Minibinder design against protease synthase and sporulation negative regulatory protein PAI 1

The target is protease synthase and sporulation negative regulatory protein PAI 1.

Target sequence: MFFVRTAMEADIPAVCSLLAETWHVTYDEILGPEKVETIVNSWLSPEAMLRRLRRPHGEFLVADSGTMIGGMAFAAPDKDNAETVNLSQLYVLPGFQRQGIGEQLFAEIETCFPNAKRLALEVVPQNAPAIRFYEAHGMREVGRHNECGAPNSGIPAIRMEKELANV

Starting binder sequence: MKIVVIVDSAEVRVRLDIVKRSEDGRLVVYVAARFRNYSTGEDFIFVGLIPVEDLEDVLKLVKELLKALERGDYKEALEILKRIKEYVQ

In silico complex, binder last:
């Protein structure tokens, strides 16, 4: 069984491996394998993960079985609006996606930010399984743009939001 | 049980769960904790398993942790977390 916990620096190699595998499976047909590999080596590098782990007020979670890392999530308050938390990563290894790991990670993120009123994320329109997952958990589409992940990325994104009942 | 305390100078996150250990089927306490003091740069993090027999002692320390955080005594809060870590196997 998997348990959600705070990530440590020692988890970064396993997280990077998880992200590389999961991104190729999810996005190769959408973005092309060469663009995915470029992103894996930049946005999802060990250095990028260490920055996320050190992000002030951020929450970097892993799903741990005792022998392996099966999932990860990262969220942090928006730099310009502390009432909004951006869930920028939520990924589960393909072989473990039907075991409730994504639900555990999402539920944990929803309760990590007592000062937040809203959870927000971005998802590519072609990732229908992810969109269905987020809709099932109360997220709704509020807009679209073409700069998913970084300014000038050219990657389509749906912005989804959910109100949080944190008190 | 999850505790999240976020203030301008410090952030504490503690999670305690009762889990069944796969090796022998016994109940244990899973603990994950992180203490950050943004004014000093301290970043103390640990995870581990605590015997369920020690849960009462650990909960007393969690109560003391909450009192220290309420007073803004972050040095004491960190020391309490280090004492909780001493229960990790």
């Amino acid at each position: 069984m998997f348990f959600v916990r705070t990530a440590m620096e020692a988890d970064i190699p396993a997280v990077c491996s998880l992200l590389a595998e999961t991104w190729h499976v999810t996005y190769d047909e959408i973005l092309g394998p060469e663009k995915v590999e470029t992103i894996v080596n930049s946005w999802l590098s060990p250095e990028a993960m260490l920055r996320r782990l050190r992000r002030p007020h951020g929450e970097f979670l892993v799903a741990d079985s005792g022998t392996m890392i099966g999932g990860m999530a990262f969220a942090a308050p928006d730099k310009d609006n502390a009432e909004t938390v951006n869930l920028s990563q939520l990924y589960v290894l393909p072989g473990f996606q039907r075991q409730g790991i994504g639900e555990q990670l999402f539920a944990e993120i929803e309760t990590c930010f007592p000062n937040a009123k809203r959870l927000a994320l971005e998802v590519v329109p072609q990732n229908a399984p992810a969109i269905r997952f987020y809709e099932a958990h109360g997220m709704r589409e509020v807009g679209r743009h073409n700069e998913c992940g970084a300014p000038n990325s050219g990657i389509p994104a749906i912005r989804m939001e959910k109100e949080l009942a944190n008190v | 049980m999850k505790i999240v305390v976020i203030v301008d100078s410090a952030e504490v996150r503690v999670r305690l769960d009762i889990v069944k250990r796969s090796e022998d089927g016994r109940l244990v306490v899973y603990v994950a904790a992180r203490f950050r003091n943004y004014s000093t740069g301290e970043d103390f993090i640990f995870v581990g398993l605590i015997p369920v027999e020690d849960l009462e002692d650990v909960l007393k320390l969690v109560k003391e942790l909450l009192k220290a955080l309420e007073r803004g005594d972050y040095k004491e809060a960190l020391e309490i977390l280090k004492r909780i870590k001493e229960y990790v196997q």

All structures and binding outcomes described here are computed predictions, not measurements.

Round 1 tests Arg36→Gln in the binder's third strand. Basically, it pushes predicted binding downward. Arg36 hydrogen-bonds to the backbone of target Arg54 and Arg55, whereas the glutamine variant cannot be placed reliably on the target. The shorter, neutral side chain may be unable to hold that backbone. The starting design remains the baseline.

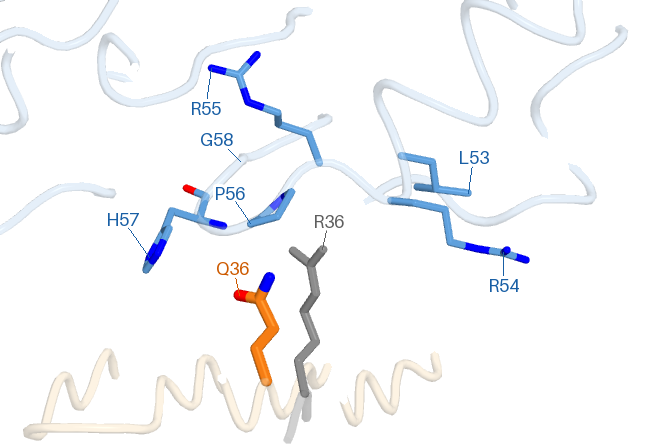
Arg36→Gln near target Arg54 and Arg55, with the old side chain in gray, the new one in orange and target residues in blue. These views use one predicted model apiece and draw its polar contacts as dashes; the text counts only contacts that most of the models share.

Round 2 tests Arg21→Met/Tyr30→Arg in the second and third strands. The variant's predicted affinity, set against the baseline, comes out far ahead. Binder Tyr30 rests against target Arg5, while Arg30 lies against target Phe3 and hydrogen-bonds to the backbone of target Met1. Position 21 has no lasting contact before or after. Binder Arg15 and Asp17 also meet Phe3 as Val19 leaves it, and Arg15 gains a salt bridge to target Glu59. Better coverage of the aromatic ring and the added charge pair may explain the gain, though neither substitution can be credited alone. Both are carried forward.

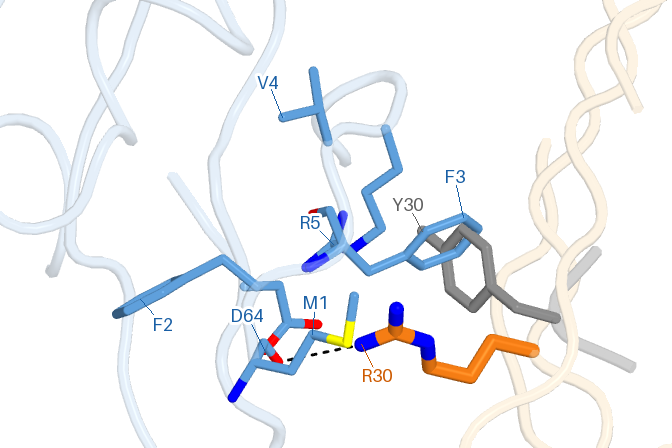
Tyr30→Arg with target Met1, Phe3, Arg5 and Asp64.

Round 3 tests Ile45→Trp in the fourth strand. This binder is expected to bind far less avidly than the baseline. Ile45 makes a hydrophobic contact with target Met8, but with tryptophan no dependable complex emerges. The bulky ring may fit this spot poorly, and Ile45 stays.

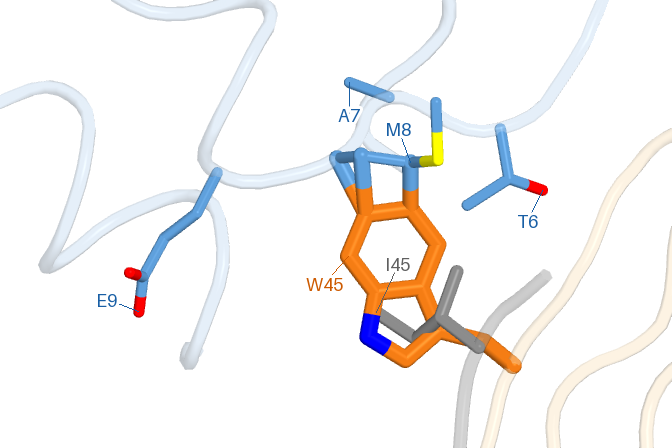
Ile45→Trp beside target Thr6 through Glu9.

Round 4 tests Val4→Thr in the first strand. Its predicted effect is strongly affinity-reducing. Both side chains touch target Pro114, but threonine replaces a methyl with a hydroxyl, probably a poorer partner for the nonpolar ring. Binder Arg15 also loses contacts with target Thr6, Glu59 and Glu108, and binder Glu11 comes near the like-charged Glu59. The baseline is unchanged.

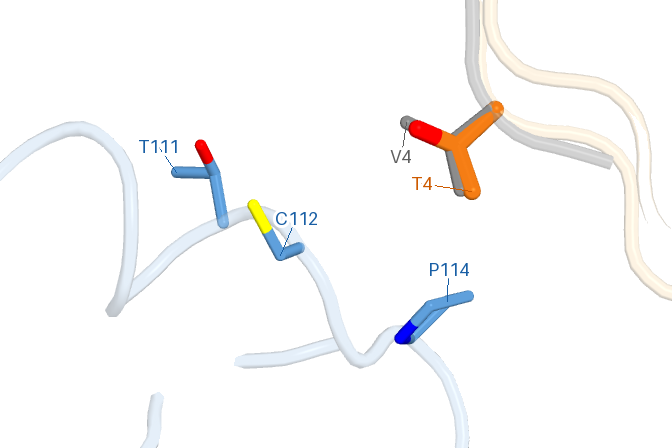
Val4→Thr with target Thr111, Cys112 and Pro114.

Round 5 tests Asn37→His in the third strand. Against the target, the modelled variant performs far worse than the baseline. Asn37 has no persistent target contact and the variant has no reliable placement, so the contacts do not explain the loss. Asn37 is kept.

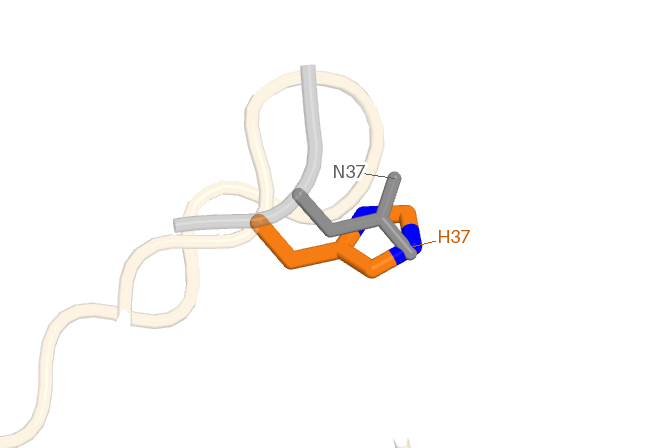
Asn37→His, with no target residue near enough to draw.

Round 6 tests Val31→Ser/Ile45→Trp in the third and fourth strands. The pair pushes computed binding downward. Binder position 31 only grazes target Phe3 with either side chain. Trp45 keeps the contact with target Met8 and extends to Glu9 and Leu53, while binder Arg36 gains a hydrogen bond to the backbone of target Gly58. Touching more of the target does not bring a better result here, and the pair is dropped.

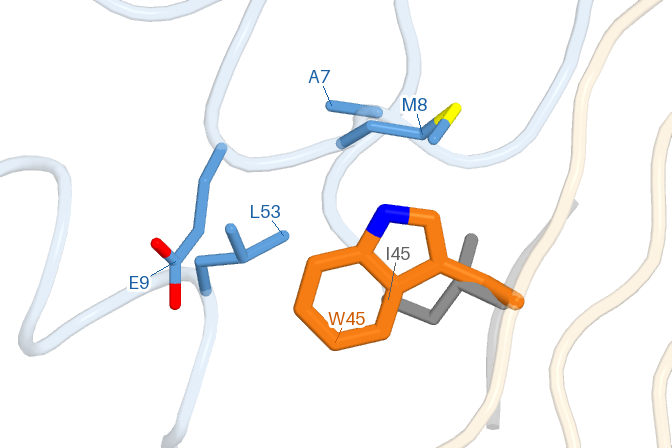
Ile45→Trp with target Ala7, Met8, Glu9 and Leu53.

Round 7 tests Ile6→Val/Ala10→Pro in the first strand and the following loop. Predicted affinity comes out far behind the baseline. Binder Ile6 lies against target Pro114, and Ala10 has no regular partner. The variant's position on the target is uncertain, so the loss cannot be traced to a contact or to either substitution. The baseline stands.

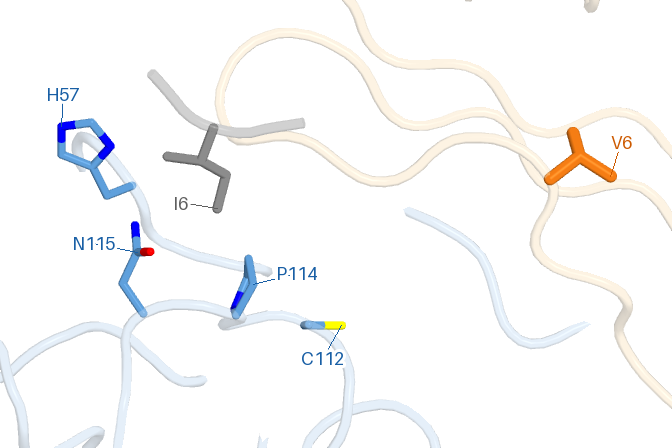
Ile6→Val, with the variant overlaid on the earlier design's pose, near target His57, Cys112, Pro114 and Asn115.

Round 8 tests Val31→Ser alone. This binder is expected to bind more avidly than the baseline. Serine, like valine, only brushes target Phe3, and hydrogen bonds from binder Glu11 to target His57 and from binder Arg15 to target Thr6 disappear. These contacts do not account for the gain, but the result points to Trp45 as the liability in round 6. Ser31 joins Met21 and Arg30 in the baseline.

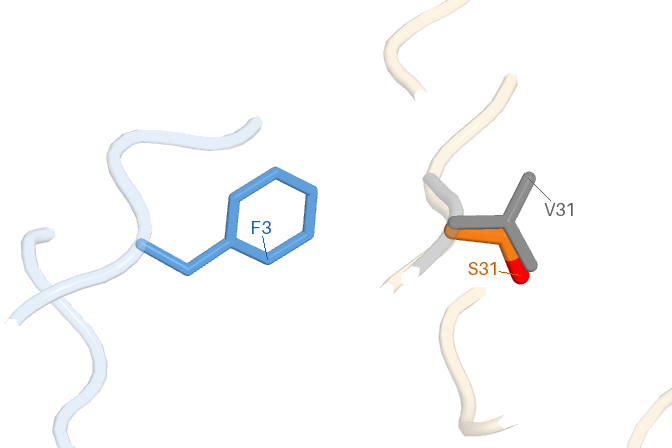
Val31→Ser beside target Phe3.

Round 9 tests Ile6→Val/Ile45→Trp. The prediction marks the pair as strongly affinity-reducing. Binder Val6 retains the contact with target Pro114 and adds a backbone hydrogen bond to target Asn115, while Trp45 still meets target Met8. Nothing in these contacts explains the drop, although the earlier rounds make tryptophan the likelier cause. The pair is not kept.

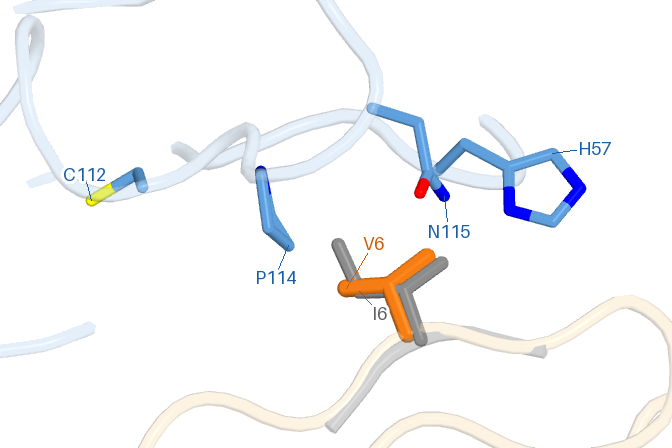
Ile6→Val with target His57, Cys112, Pro114 and Asn115.

Round 10 tests Val19→Ala/Ile45→Trp in the second and fourth strands. The variant is predicted to perform worse than the baseline. Binder Val19 touches target Met1, a contact that the smaller alanine gives up, and Trp45 reaches target Glu9 as well as Met8. Binder Ile6 moves from target Pro114 to His57, which also gains hydrogen bonds from binder Glu11. The result again suggests that tryptophan suits position 45 poorly, and the baseline holds.

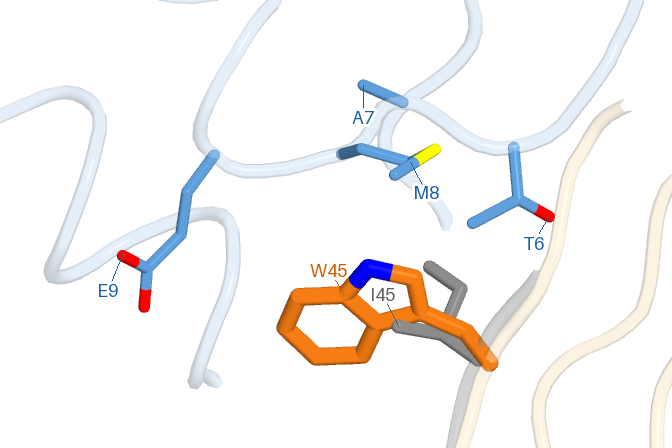
Ile45→Trp with target Thr6, Ala7, Met8 and Glu9.

Round 11 tests Ile45→Glu. It pushes predicted binding sharply downward. Glutamate still lies against target Met8, but a charge beside that nonpolar side chain probably carries a desolvation cost. Binder Arg36 also loses its hydrogen bonds to the backbone of target Arg54 and Arg55, and binder Ile6 leaves target Pro114 for His57. Ile45 is retained.

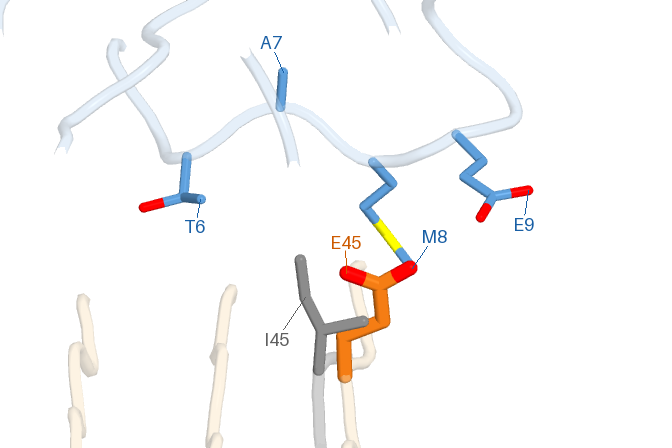
Ile45→Glu beside target Thr6 through Glu9.

Round 12 tests Arg15→His/Val47→Asp in the second and fourth strands. Set against the baseline, computed affinity comes out far behind. Binder Arg15 contacts target Phe3 and forms salt bridges with target Glu59 and Glu108, whereas the shorter, mostly neutral histidine only hydrogen-bonds to Glu108. Asp47 keeps valine's contacts with target Arg5 and Met8 and adds a salt bridge to Arg5, but sits near the like-charged target Asp64. Lost charge pairs and new repulsion could both contribute. Neither substitution is kept.

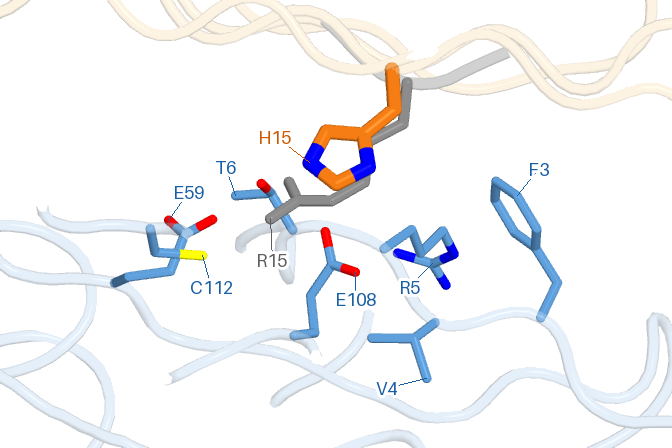
Arg15→His with target Phe3, Thr6, Glu59 and Glu108.

Round 13 tests Val19→Ala/Glu76→Arg in the second strand and second helix. This binder is expected to bind about as avidly as the baseline. Ala19 again lacks the contact with target Met1, and binder position 76 has no lasting target contact with either charge. The contact between Val19 and Met1 therefore seems dispensable, which further implicates Trp45 in round 10. The baseline does not change.

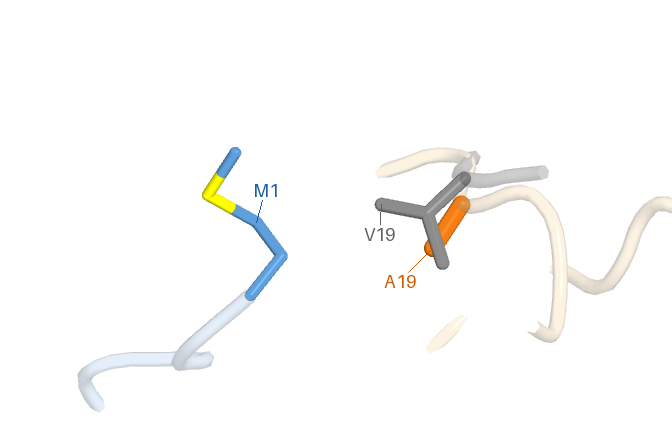
Val19→Ala beside target Met1.

Round 14 tests Val4→Thr, now with Ser31 present. Its computed effect is affinity-reducing. This time threonine loses valine's contact with target Pro114, while binder Arg36 gains a hydrogen bond to the backbone of target Gly58. As in round 4, a polar group seems to suit this position less well than a methyl. Val4 stays.

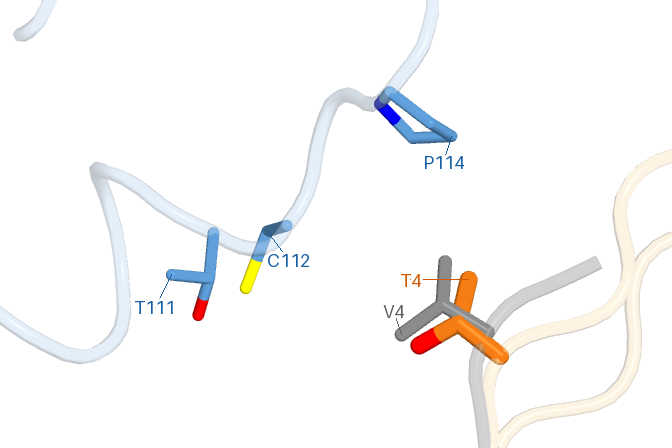
Val4→Thr near target Thr111, Cys112 and Pro114.

Round 15 tests Ile6→Val/Val7→Tyr, both in the first strand. Against the target, the modelled variant performs far better than the baseline. Where Ile6 meets target Pro114, Val6 meets target Cys112. Binder Asp8 now lies against Pro114, hydrogen-bonds to target His57 and makes a backbone hydrogen bond to target Asn115. Binder Val4 leaves Pro114, and binder Lys2 loses some contact with target Glu108 and Thr111.

The gain may come from this shift of the strand's contacts toward Asp8. Position 7 has no stable target contact before or after, so any effect of tyrosine is probably indirect. Val6 is not tested alone, and the credit belongs to the pair. Both enter the baseline.

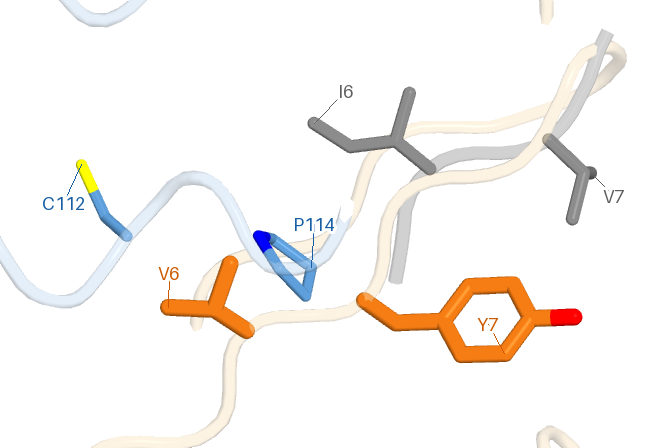
Ile6→Val/Val7→Tyr, with the old binder overlaid on the new pose, near target Cys112 and Pro114.

Round 16 tests Ser9→Gln/Ile45→Arg, in the loop after the first strand and in the fourth strand. The pair pushes predicted binding steeply downward. Gln9 loses serine's faint contact with target His57. Arg45 keeps target Met8, reaches target Leu53 and hydrogen-bonds to the backbone of target Ala7 and Leu53. However, the binder shifts on the target, breaking Val6's contact with Cys112 and Asp8's contacts with His57 and Pro114. The local gains appear to cost the arrangement reached in round 15, and the pair is dropped.

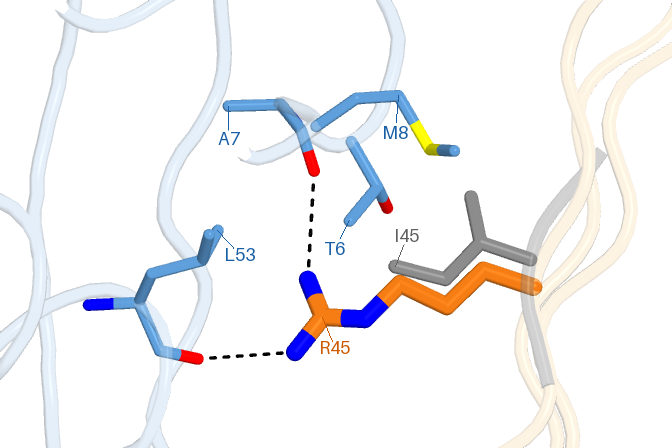
Ile45→Arg with target Thr6, Ala7, Met8 and Leu53.

Round 17 tests Ser22→Val in the second strand. Predicted affinity comes out about even with the baseline. Serine only skims target Met1 and valine makes no consistent contact, so this peripheral position seems to contribute little. Ser22 stays.

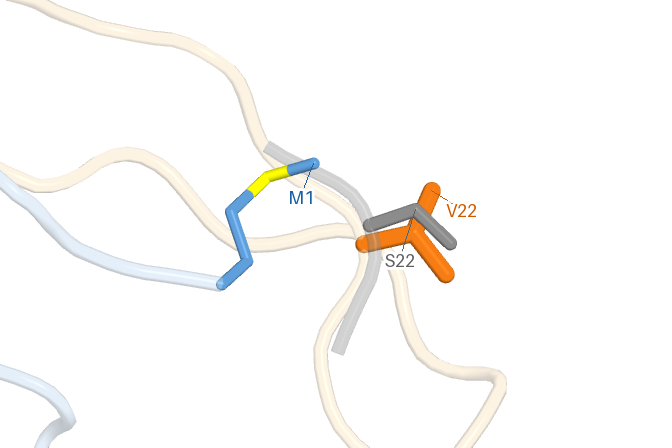
Ser22→Val beside target Met1.

Round 18 tests Ala10→Pro/Ser22→Val. This binder is expected to bind about as avidly as the baseline. Alanine and proline both make only glancing contact with target His57, and Val22 again has no regular partner. The loop appears to tolerate proline in this background without benefiting from it. The baseline is retained.

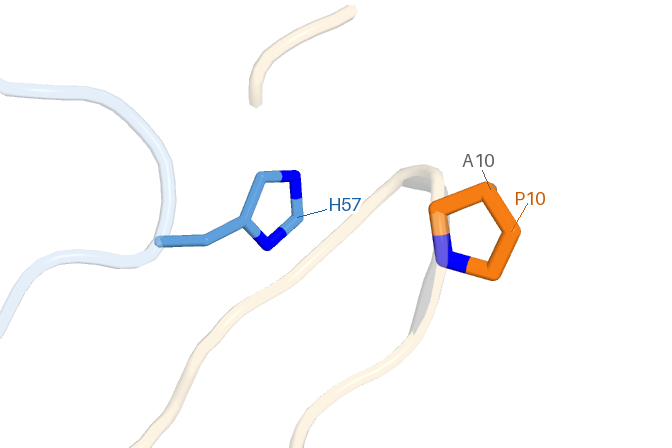
Ala10→Pro beside target His57.

The best design overall comes from round 15. It carries Ile6→Val/Val7→Tyr/Arg21→Met/Tyr30→Arg/Val31→Ser, has a confidently modelled interface and is predicted to bind far better than the starting design.

Final binder sequence: MKIVVVYDSAEVRVRLDIVKMSEDGRLVVRSAARFRNYSTGEDFIFVGLIPVEDLEDVLKLVKELLKALERGDYKEALEILKRIKEYVQ

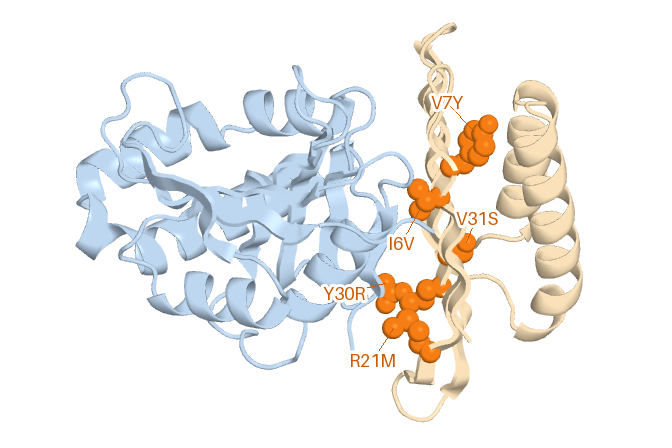
The whole final complex, with the target in pale blue, the binder in pale orange and the side chains that differ from the start as orange spheres.

The predictions favor a binder sheet that offers arginines to the target's acidic residues and accessible backbone. In the final complex, binder Arg13, Arg15 and Arg36 pair with target Glu59, binder Lys2 and Arg15 with target Glu108, and binder Arg30 with target Asp64. Binder Arg13, Arg34 and Arg36 also hydrogen-bond to the target backbone. Shorter, less charged replacements fare worse at position 36 and, in a paired substitution, at position 15.

They also favor close coverage of the target's nonpolar patches. Target Phe3 is surrounded by binder Asp17, Val19, Met21, Arg30 and Ala32, and target Met8 is met by the aliphatic binder residues Ile45 and Val47. On the first strand, the preferred combination has Val6 against target Cys112, Tyr7 alongside it, and Asp8 engaging target His57, Pro114 and Asn115. The ring of binder Tyr38 covers target Pro56 and His57.

The predictions disfavor bulky or charged side chains at binder position 45, even when they add contacts, as well as threonine at 4 and histidine at 37. Aspartate at 47 is suspect but is not tested alone. The substitutions tried at binder positions 10, 19, 22 and 76 show no predicted benefit.